# Minibinder variants against a Bacteroidota ABC transporter ATPase

The target is an ABC transporter ATPase from Bacteroidota, or possibly one domain of it.

Target sequence: MLTPKIAHLPDFDDASRVWVYVSARPLSQAEAETLQEAIDDFTERWTAHNRALKAVGEVFARQFVLLMVDESQAGASGCSIDQSVHFLEAMSHQMGVDLLERMRFGWVEDGRLHMAHRDEFAEYVRSHRIGPSTLVVNTLVQTKRDLRERWLVSFDQSWHQRVV

Starting binder sequence: MTLLEEMKEALDQIEYDIKRFPVPRFIKHTVGGEAEEAELALEAAEEAGDLSPEDQEILQGLKEKAERNRAEIDRIVEEWEAEQAQ

Predicted complex (target, then binder):
């Protein structure tokens, strides 16, 4: 699937807040499964001001961690973000991979997600591997609605075209 | 939605996150990365030189907001890193 499953959960409000984290390298299948189980455990316990958050998370394409909170009941706080950053730091240490990296760009080729650092991405644009209609990943999405509707955008309609 | 409108929304959200979630490591990596992406997009839009005078004025306002966001991000991160070094 080329879009995250959490973007389609019917019981989360479309205004649900989303945080996107990018892994510094592709995760193995085993790493992604371990991380997903840890994320499920974390989001079940995630709180703000001693209140449970309505939250879910997803390891997407072995490249991204997404955390989503439906703030209609309880909103995330600075303490909530601190809890999630500590969680991701602990998982990064345990797995030997920085999960807080964002310097990689994503695009779809032959129905599959590809990732490259900016310089390599720019070379692919110059060599026409990435064209105007190529779908690219928009990591600036902030809500469930935007995650569903604007996660993948054509290169010629994305900010990426401006930086290559 | 136009590129400038998208950039305004992104910069407004960055500003909001800085104020709501001043957690230094989150600010350094996640918000800082988003800010860098927005800064690059704004620089490229200016370099293209194809904006109307009205849109050029909007772009300049967005660049000023990006500079304010960067300054606040840097302040938070630098203070945190100085504390860690003690």
């Amino acid at each position: 699937m080329l879009t995250p499953k959490i973007a389609h959960l019917p019981d989360f409000d479309d205004a649900s807040r989303v945080w996107v984290y990018v892994s510094a390298r592709p995760l193995s299948q085993a790493e992604a499964e371990t991380l997903q189980e840890a994320i499920d455990d974390f989001t079940e316990r995630w709180t703000a001001h001693n209140r449970a958050l309505k939250a879910v998370g997803e390891v997407f394409a072995r490249q991204f961690v997404l955390l989503m909170v439906d703030e209609s009941q309880a909103g995330a706080s600075g303490c909530s973000i601190d809890q999630s950053v500590h969680f991701l730091e602990a998982m990064s240490h345990q797995m030997g991979v920085d999960l807080l990296e964002r310097m990689r760009f994503g695009w779809v080729e032959d129905g599959r997600l590809h990732m490259a650092h900016r310089d390599e991405f720019a070379e692919y644009v110059r060599s026409h591997r990435i064209g105007p209609s190529t779908l690219v990943v928009n990591t600036l999405v902030q809500t469930k609605r935007d995650l569903r509707e604007r996660w993948l955008v054509s290169f010629d309609q994305s900010w990426h075209q401006r930086v290559v | 939605m136009t590129l400038l409108e998208e950039m305004k929304e992104a910069l407004d959200q960055i500003e909001y996150d800085i104020k709501r979630f001043p957690v230094p490591r989150f600010i350094k990596h996640t918000v800082g990365g988003e800010a860098e992406e927005a800064e690059l997009a704004l620089e490229a839009a200016e370099e293209a030189g194809d904006l109307s005078p009205e849109d050029q004025e909007i772009l300049q306002g967005l660049k000023e907001k990006a500079e304010r966001n960067r300054a606040e991000i840097d302040r938070i991160v630098e203070e945190w890193e100085a504390e860690q070094a003690q």

All structures and binding changes here are computed rather than measured, and reflect how a structure prediction model rates each variant's interface.

## The binder's two helices and the loop between them

The first design makes the change Arg25→Ile in helix 2 of the binder. The arginine lies against the target's Val85, Glu89 and Leu100 and forms a salt bridge with Glu89. The change is predicted to weaken binding sharply. The isoleucine variant cannot be placed on the target with confidence, so its contacts are unknown. A short hydrocarbon side chain probably lacks both the reach and the charge that suit this site. The starting design remains the current lead.

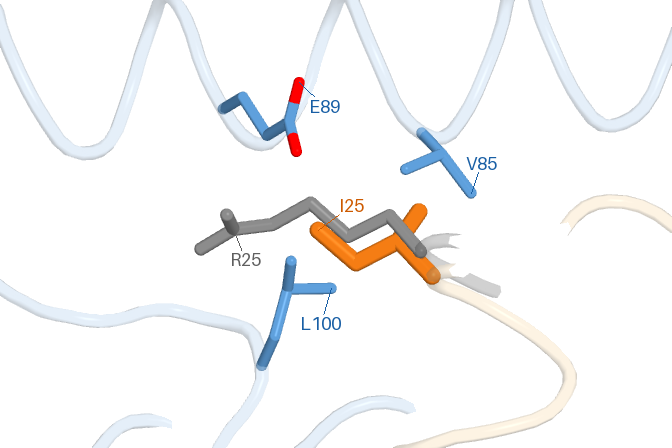
Arg25→Ile, with the old side chain in gray, the new one in orange, and target residues Val85, Glu89 and Leu100 in blue. These views use one predicted model apiece and draw its polar contacts as dashes; the text goes by what most predictions agree on, which may be fewer bonds.

Met7→Trp alters a helix 1 residue that only grazes the target's Leu140 and Trp159. Binding is predicted to weaken, and the methionine stays. Again no reliable bound arrangement emerges. One possibility is that a rigid indole ring does not fit where a flexible methionine does.

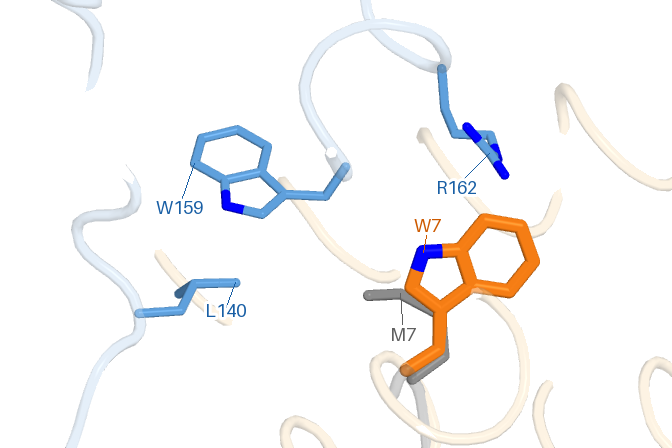
Met7→Trp beside target residues Leu140, Trp159 and Arg162.

In helix 2, Glu37→Leu replaces a glutamate that rests on the target's Trp159. This is predicted to strengthen binding, and the design becomes the current lead. Leucine keeps that contact and adds the target's Met103 and Phe105, a nonpolar patch that likely suits a hydrocarbon better than a carboxylate, which is costly to strip of water. Elsewhere, binder Arg25 gains a salt bridge to target Asp82, while binder Phe21 loses touch with target Trp19.

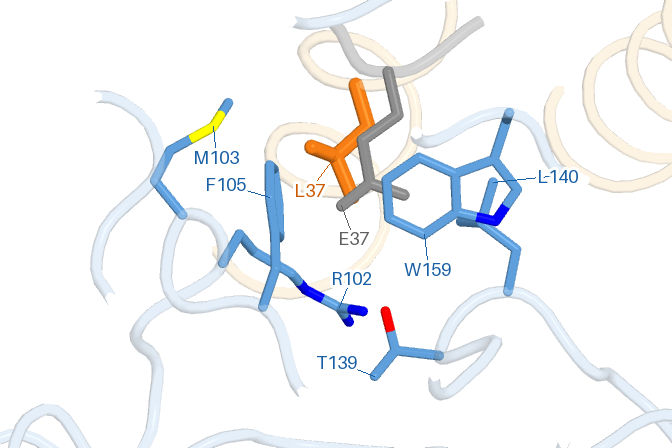
Glu37→Leu among target residues Met103, Phe105, Leu140 and Trp159.

Phe21→Tyr adds a hydroxyl to a ring in the binder's loop that sits against the target's Ala76, Ser77, Gly78 and Ile81. Predicted binding is much weaker than for the current lead, so phenylalanine is kept. The tyrosine forms a hydrogen bond to the backbone of Ala76 but no longer meets Gly78, and binder Glu34 loses its hydrogen bond to target Gln142. The hydroxyl may push the ring out of a close fit, though these small shifts hardly explain so large an effect.

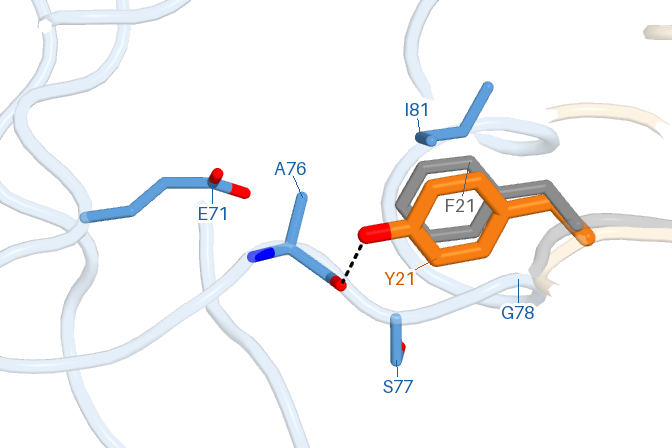
Phe21→Tyr with target residues Ala76, Ser77, Gly78 and Ile81.

## Around the target's Arg162

Ala45→Gly removes a methyl group in helix 2 that touches the target's Arg162. The change is predicted to weaken binding and is set aside. Glycine makes no lasting contact with the target, and binder Leu40 comes away from target Met103. Lost packing and glycine's tendency to loosen a helix may both contribute.

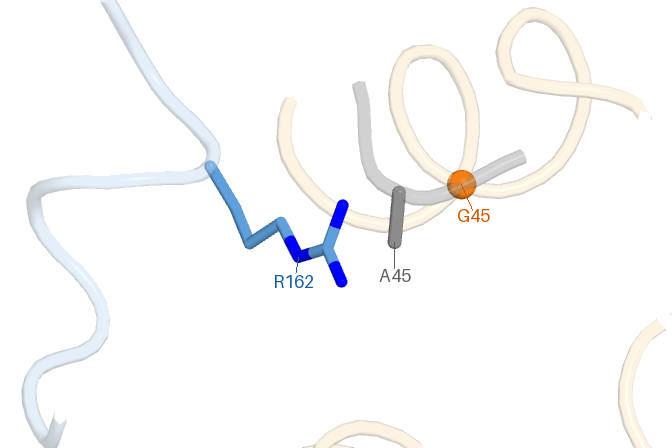
Ala45→Gly next to target Arg162.

Ala45→Glu puts a negative charge in place of the same alanine, beside the target's positive Arg162. Here the prediction is a severe weakening of binding, and the current lead stands. The glutamate forms no salt bridge or other steady contact with the target. In helix 1, binder Leu3 leaves target Trp159 and binder Glu6 loses its salt bridge to target Arg150. The position seems to call for packing against the arginine, and a nearby opposite charge does not guarantee an ion pair.

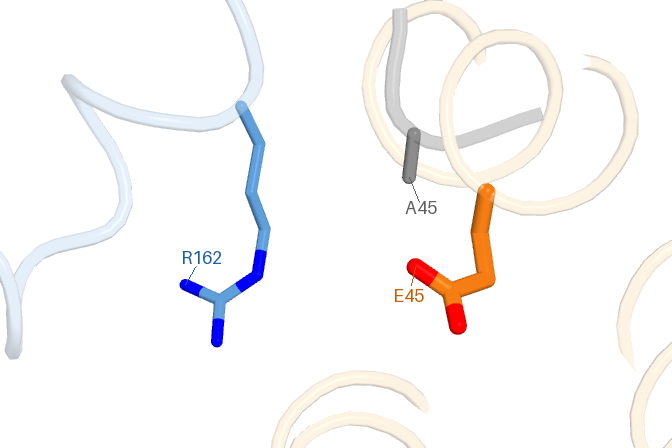
Ala45→Glu next to target Arg162.

Ala45→Met exchanges that methyl group on target Arg162 for a long, uncharged side chain. Binding is predicted to strengthen, making this design the current lead, with Leu37 retained. Methionine lies against Arg162, while binder Leu40 trades target Met103 for Val163. A flexible, helix-friendly nonpolar residue can plausibly cover more of the arginine than alanine does, whereas glycine and glutamate both give up the contact.

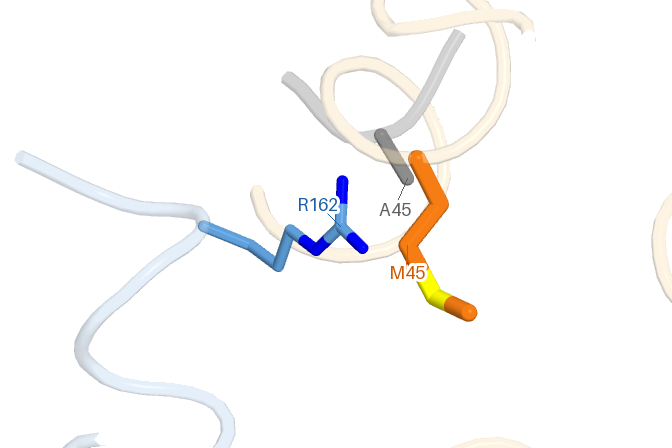
Ala45→Met next to target Arg162.

Near the start of helix 1, Leu3→Phe changes a residue that leans on the target's Trp159. It is predicted to weaken binding greatly and is not kept. The ring contacts target Arg162 instead of Trp159, and binder Glu6 exchanges its hydrogen bond to target Asn138 for a salt bridge to Arg162. This suggests that the bulkier side chain displaces the end of the helix.

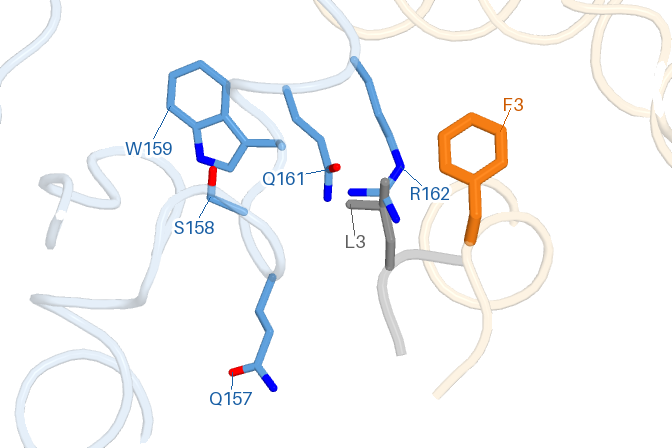
Leu3→Phe near target residues Ser158, Trp159, Gln161 and Arg162.

## The middle of the binder's helices

His29→Phe concerns a helix 2 histidine that touches the target's Val85 and Leu100 and forms a hydrogen bond with its Glu89. Predicted binding is essentially unchanged, and the current lead keeps histidine. Phenylalanine rests against the same residues without the hydrogen bond, so extra nonpolar contact may roughly repay the lost polar one.

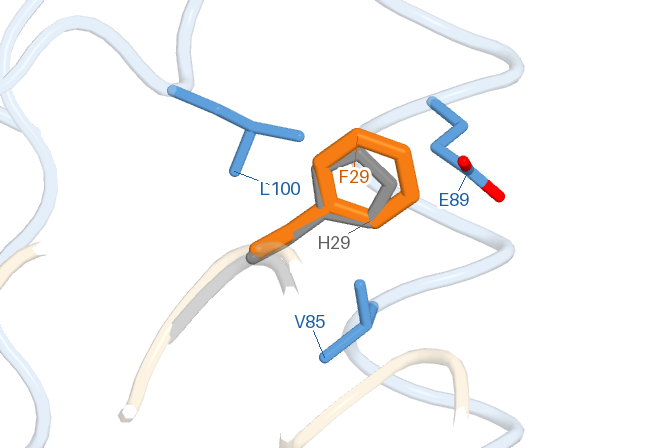
His29→Phe with target residues Val85, Glu89 and Leu100.

Glu36→Ser shortens a helix 2 side chain that lies along the target's Met103. The model predicts weaker binding, so the change is dropped. Serine has no stable contact with the target. Glutamate's methylene groups probably provide useful packing despite its charged tip, and serine is also less favorable in a helix.

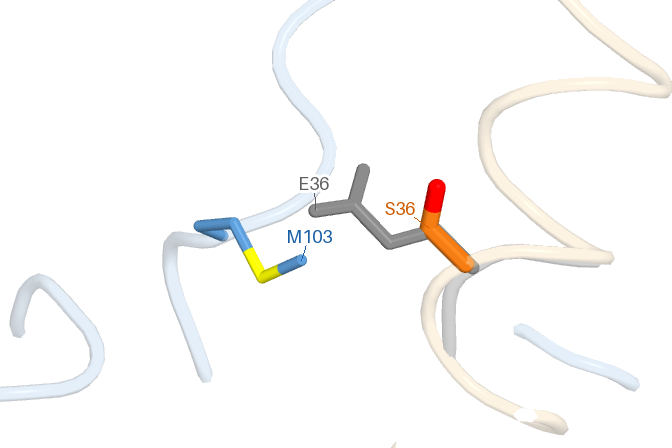
Glu36→Ser beside target Met103.

Glu34→Asn replaces a helix 2 residue that contacts the target's Leu140 and forms a hydrogen bond with its Gln142. The change is predicted to strengthen binding and joins the current lead. Asparagine stays on Leu140 but gives up the hydrogen bond, and binder Leu40 regains target Met103. The contacts offer no clear explanation, though removing a charge beside a nonpolar residue may help.

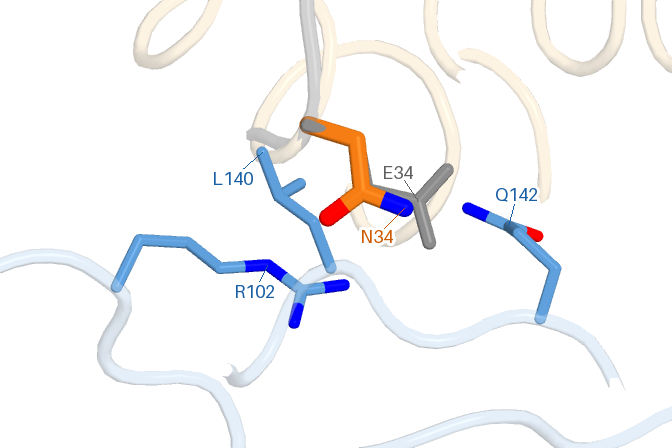
Glu34→Asn among target residues Arg102, Leu140 and Gln142.

In helix 1, Ala10→Val enlarges a residue that has no consistent contact with the target. Predicted binding strengthens, and this design takes over as the current lead. Valine reaches the target's Leu140, probably filling a small gap. Around it, binder Met7 settles on target Trp159, binder Glu6 pairs with target Arg150, and binder Asn34 forms a hydrogen bond to target Arg102.

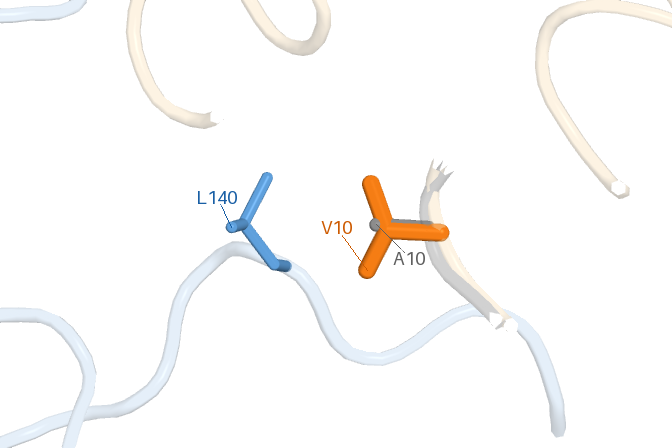
Ala10→Val beside target Leu140.

## The target's strands and surface arginines

Phe26→Tyr modifies a helix 2 ring nestled against the target's Trp19, Ile81 and Val85. Binding is predicted to stay about the same, and phenylalanine remains. Tyrosine preserves the packing and adds hydrogen bonds to the target's Arg17 and Trp19. Losses elsewhere may cancel that gain, among them the salt bridge from binder Arg20 to target Glu71 and the contact of binder His29 with target Val85.

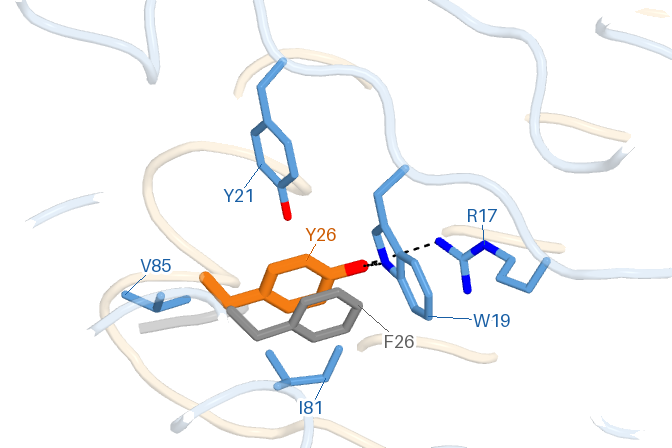
Phe26→Tyr with target residues Arg17, Trp19, Tyr21, Ile81 and Val85.

Leu40→Lys introduces a charge where helix 2 meets the target's Met103, Arg118 and Val163. This is predicted to weaken binding, leaving the current lead in place. Lysine still touches Arg118 and Val163 but loses Met103, and its positive charge sits close to that of Arg118. Repulsion is a likely cause. The salt bridge from binder Asp50 to target Arg162 also disappears.

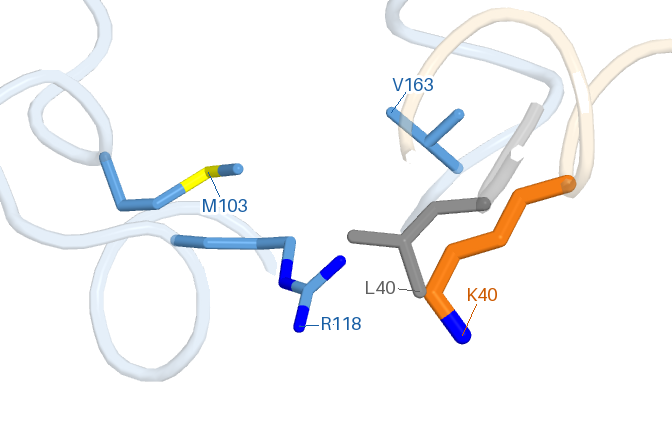
Leu40→Lys among target residues Met103, Arg118 and Val163.

Asp17→Phe replaces the helix 1 aspartate that forms a salt bridge with the target's Arg17. Predicted binding weakens steeply, and aspartate is retained. The ring lies against the arginine but cannot balance its charge, and binder Arg20 also loses its pairing with target Glu71. Aromatic packing appears to be a poor substitute for the ion pair at this site.

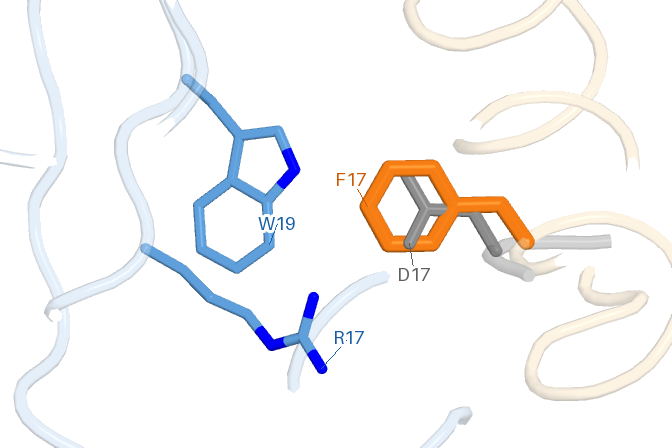
Binder Asp17→Phe beside target residues Arg17 and Trp19.

## The ends of the binder's helices

Early in helix 1, Glu6→Pro changes a residue with a hydrogen bond to the target's Asn138 and a salt bridge to its Arg150. The design is predicted to bind more weakly and is not carried forward. Proline only brushes Arg150, and binder Leu3 and Met7 both come off target Trp159. Besides removing the polar contacts, proline may distort the helix, since it has no backbone amide hydrogen to donate.

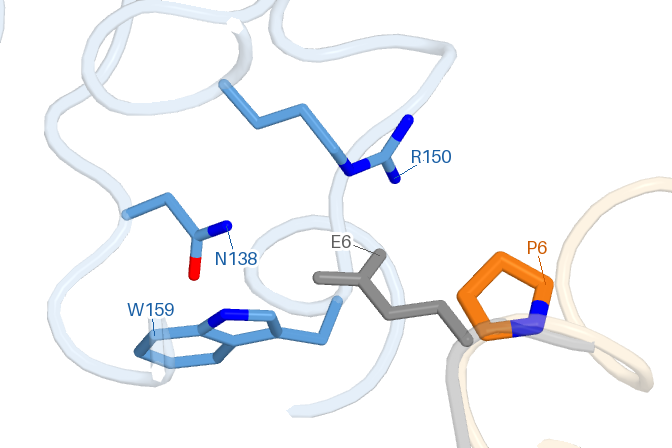
Glu6→Pro near target residues Asn138, Arg150 and Trp159.

Ala41→Val/Ala44→Gly changes two helix 2 positions together. Binder Ala41 is only in glancing contact with the target's Trp159, Arg162 and Val163, while binder Ala44 rests on Arg162. The pair is predicted to strengthen binding, and both changes enter the current lead. Val41 fits against Trp159 and Val163, Gly44 scarcely meets Arg162, and binder Ala48 now reaches that arginine. Valine may fill nonpolar space, and glycine may let the helix sit differently, but neither is tested alone, so neither can take the credit.

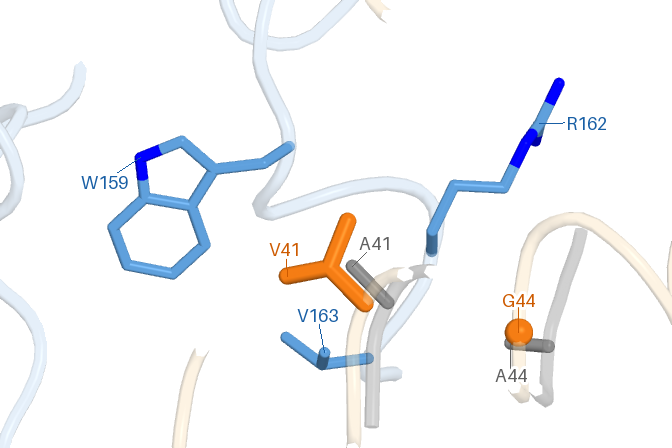
Ala41→Val/Ala44→Gly with target residues Trp159, Arg162 and Val163.

Arg20→Glu reverses a charge at the end of helix 1, where arginine forms a salt bridge with the target's Glu71 and a hydrogen bond to the backbone of its Ala76. Predicted binding holds about level, and the current lead is unchanged. Glutamate finds no steady partner, and binder Phe21 loses contact with Ala76. The contacts do not explain this tolerance, though the arginine's interactions may be worth little if they are exposed to water.

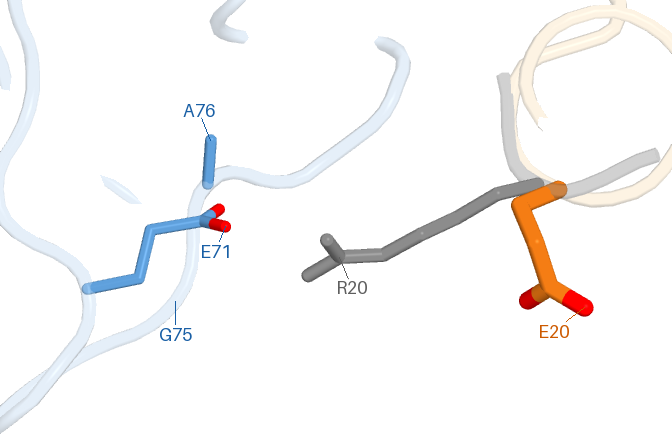
Arg20→Glu near target residues Glu71, Gly75 and Ala76.

## The whole interface

The best design of the series carries Ala10→Val/Glu34→Asn/Glu37→Leu/Ala41→Val/Ala44→Gly/Ala45→Met. It is predicted to bind far more strongly than the starting design, and its interface is modelled with confidence.

Final binder sequence: MTLLEEMKEVLDQIEYDIKRFPVPRFIKHTVGGNAELAELVLEGMEEAGDLSPEDQEILQGLKEKAERNRAEIDRIVEEWEAEQAQ

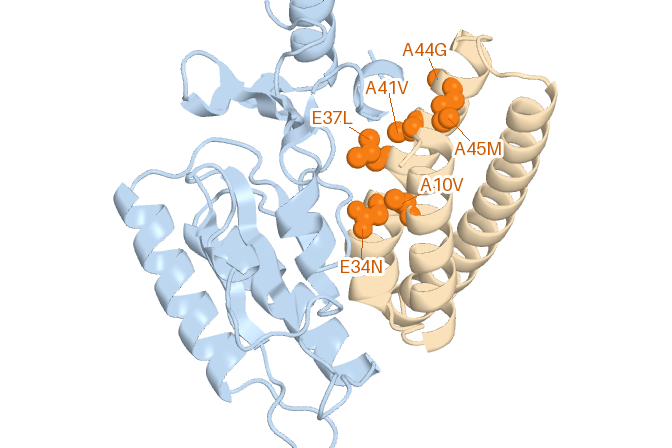
The whole final complex, with the target in pale blue, the binder in pale orange, and side chains that differ from the start as orange spheres.

The predictions favor a binder that covers the target's nonpolar surface at Met103, Phe105, Leu140, Trp159 and Val163 with moderately sized aliphatic side chains. On the binder, that means leucine at positions 3, 37 and 40, valine at 10, and valine at 41 in combination with glycine at 44. Beside this patch, they prefer neutral asparagine to glutamate at binder position 34, a side chain at 36 long enough to reach target Met103, and methionine at 45 to lie against target Arg162.

Toward the target's Trp19, Ile81 and Val85, the modelled interface rests on binder rings: phenylalanine at 21, phenylalanine or tyrosine at 26, and histidine or phenylalanine at 29. The charged binder residues that appear worth keeping are Arg25, facing target Asp82 and Glu89, and Asp17, facing target Arg17. Binder Arg20, by contrast, tolerates a reversal of charge.

The predictions disfavor larger aromatic side chains at binder positions 3, 7 and 21, proline at 6, serine at 36, glycine or glutamate at 45, a positive charge at 40 beside target Arg118, and nonpolar replacements for the ion pairs at 17 and 25.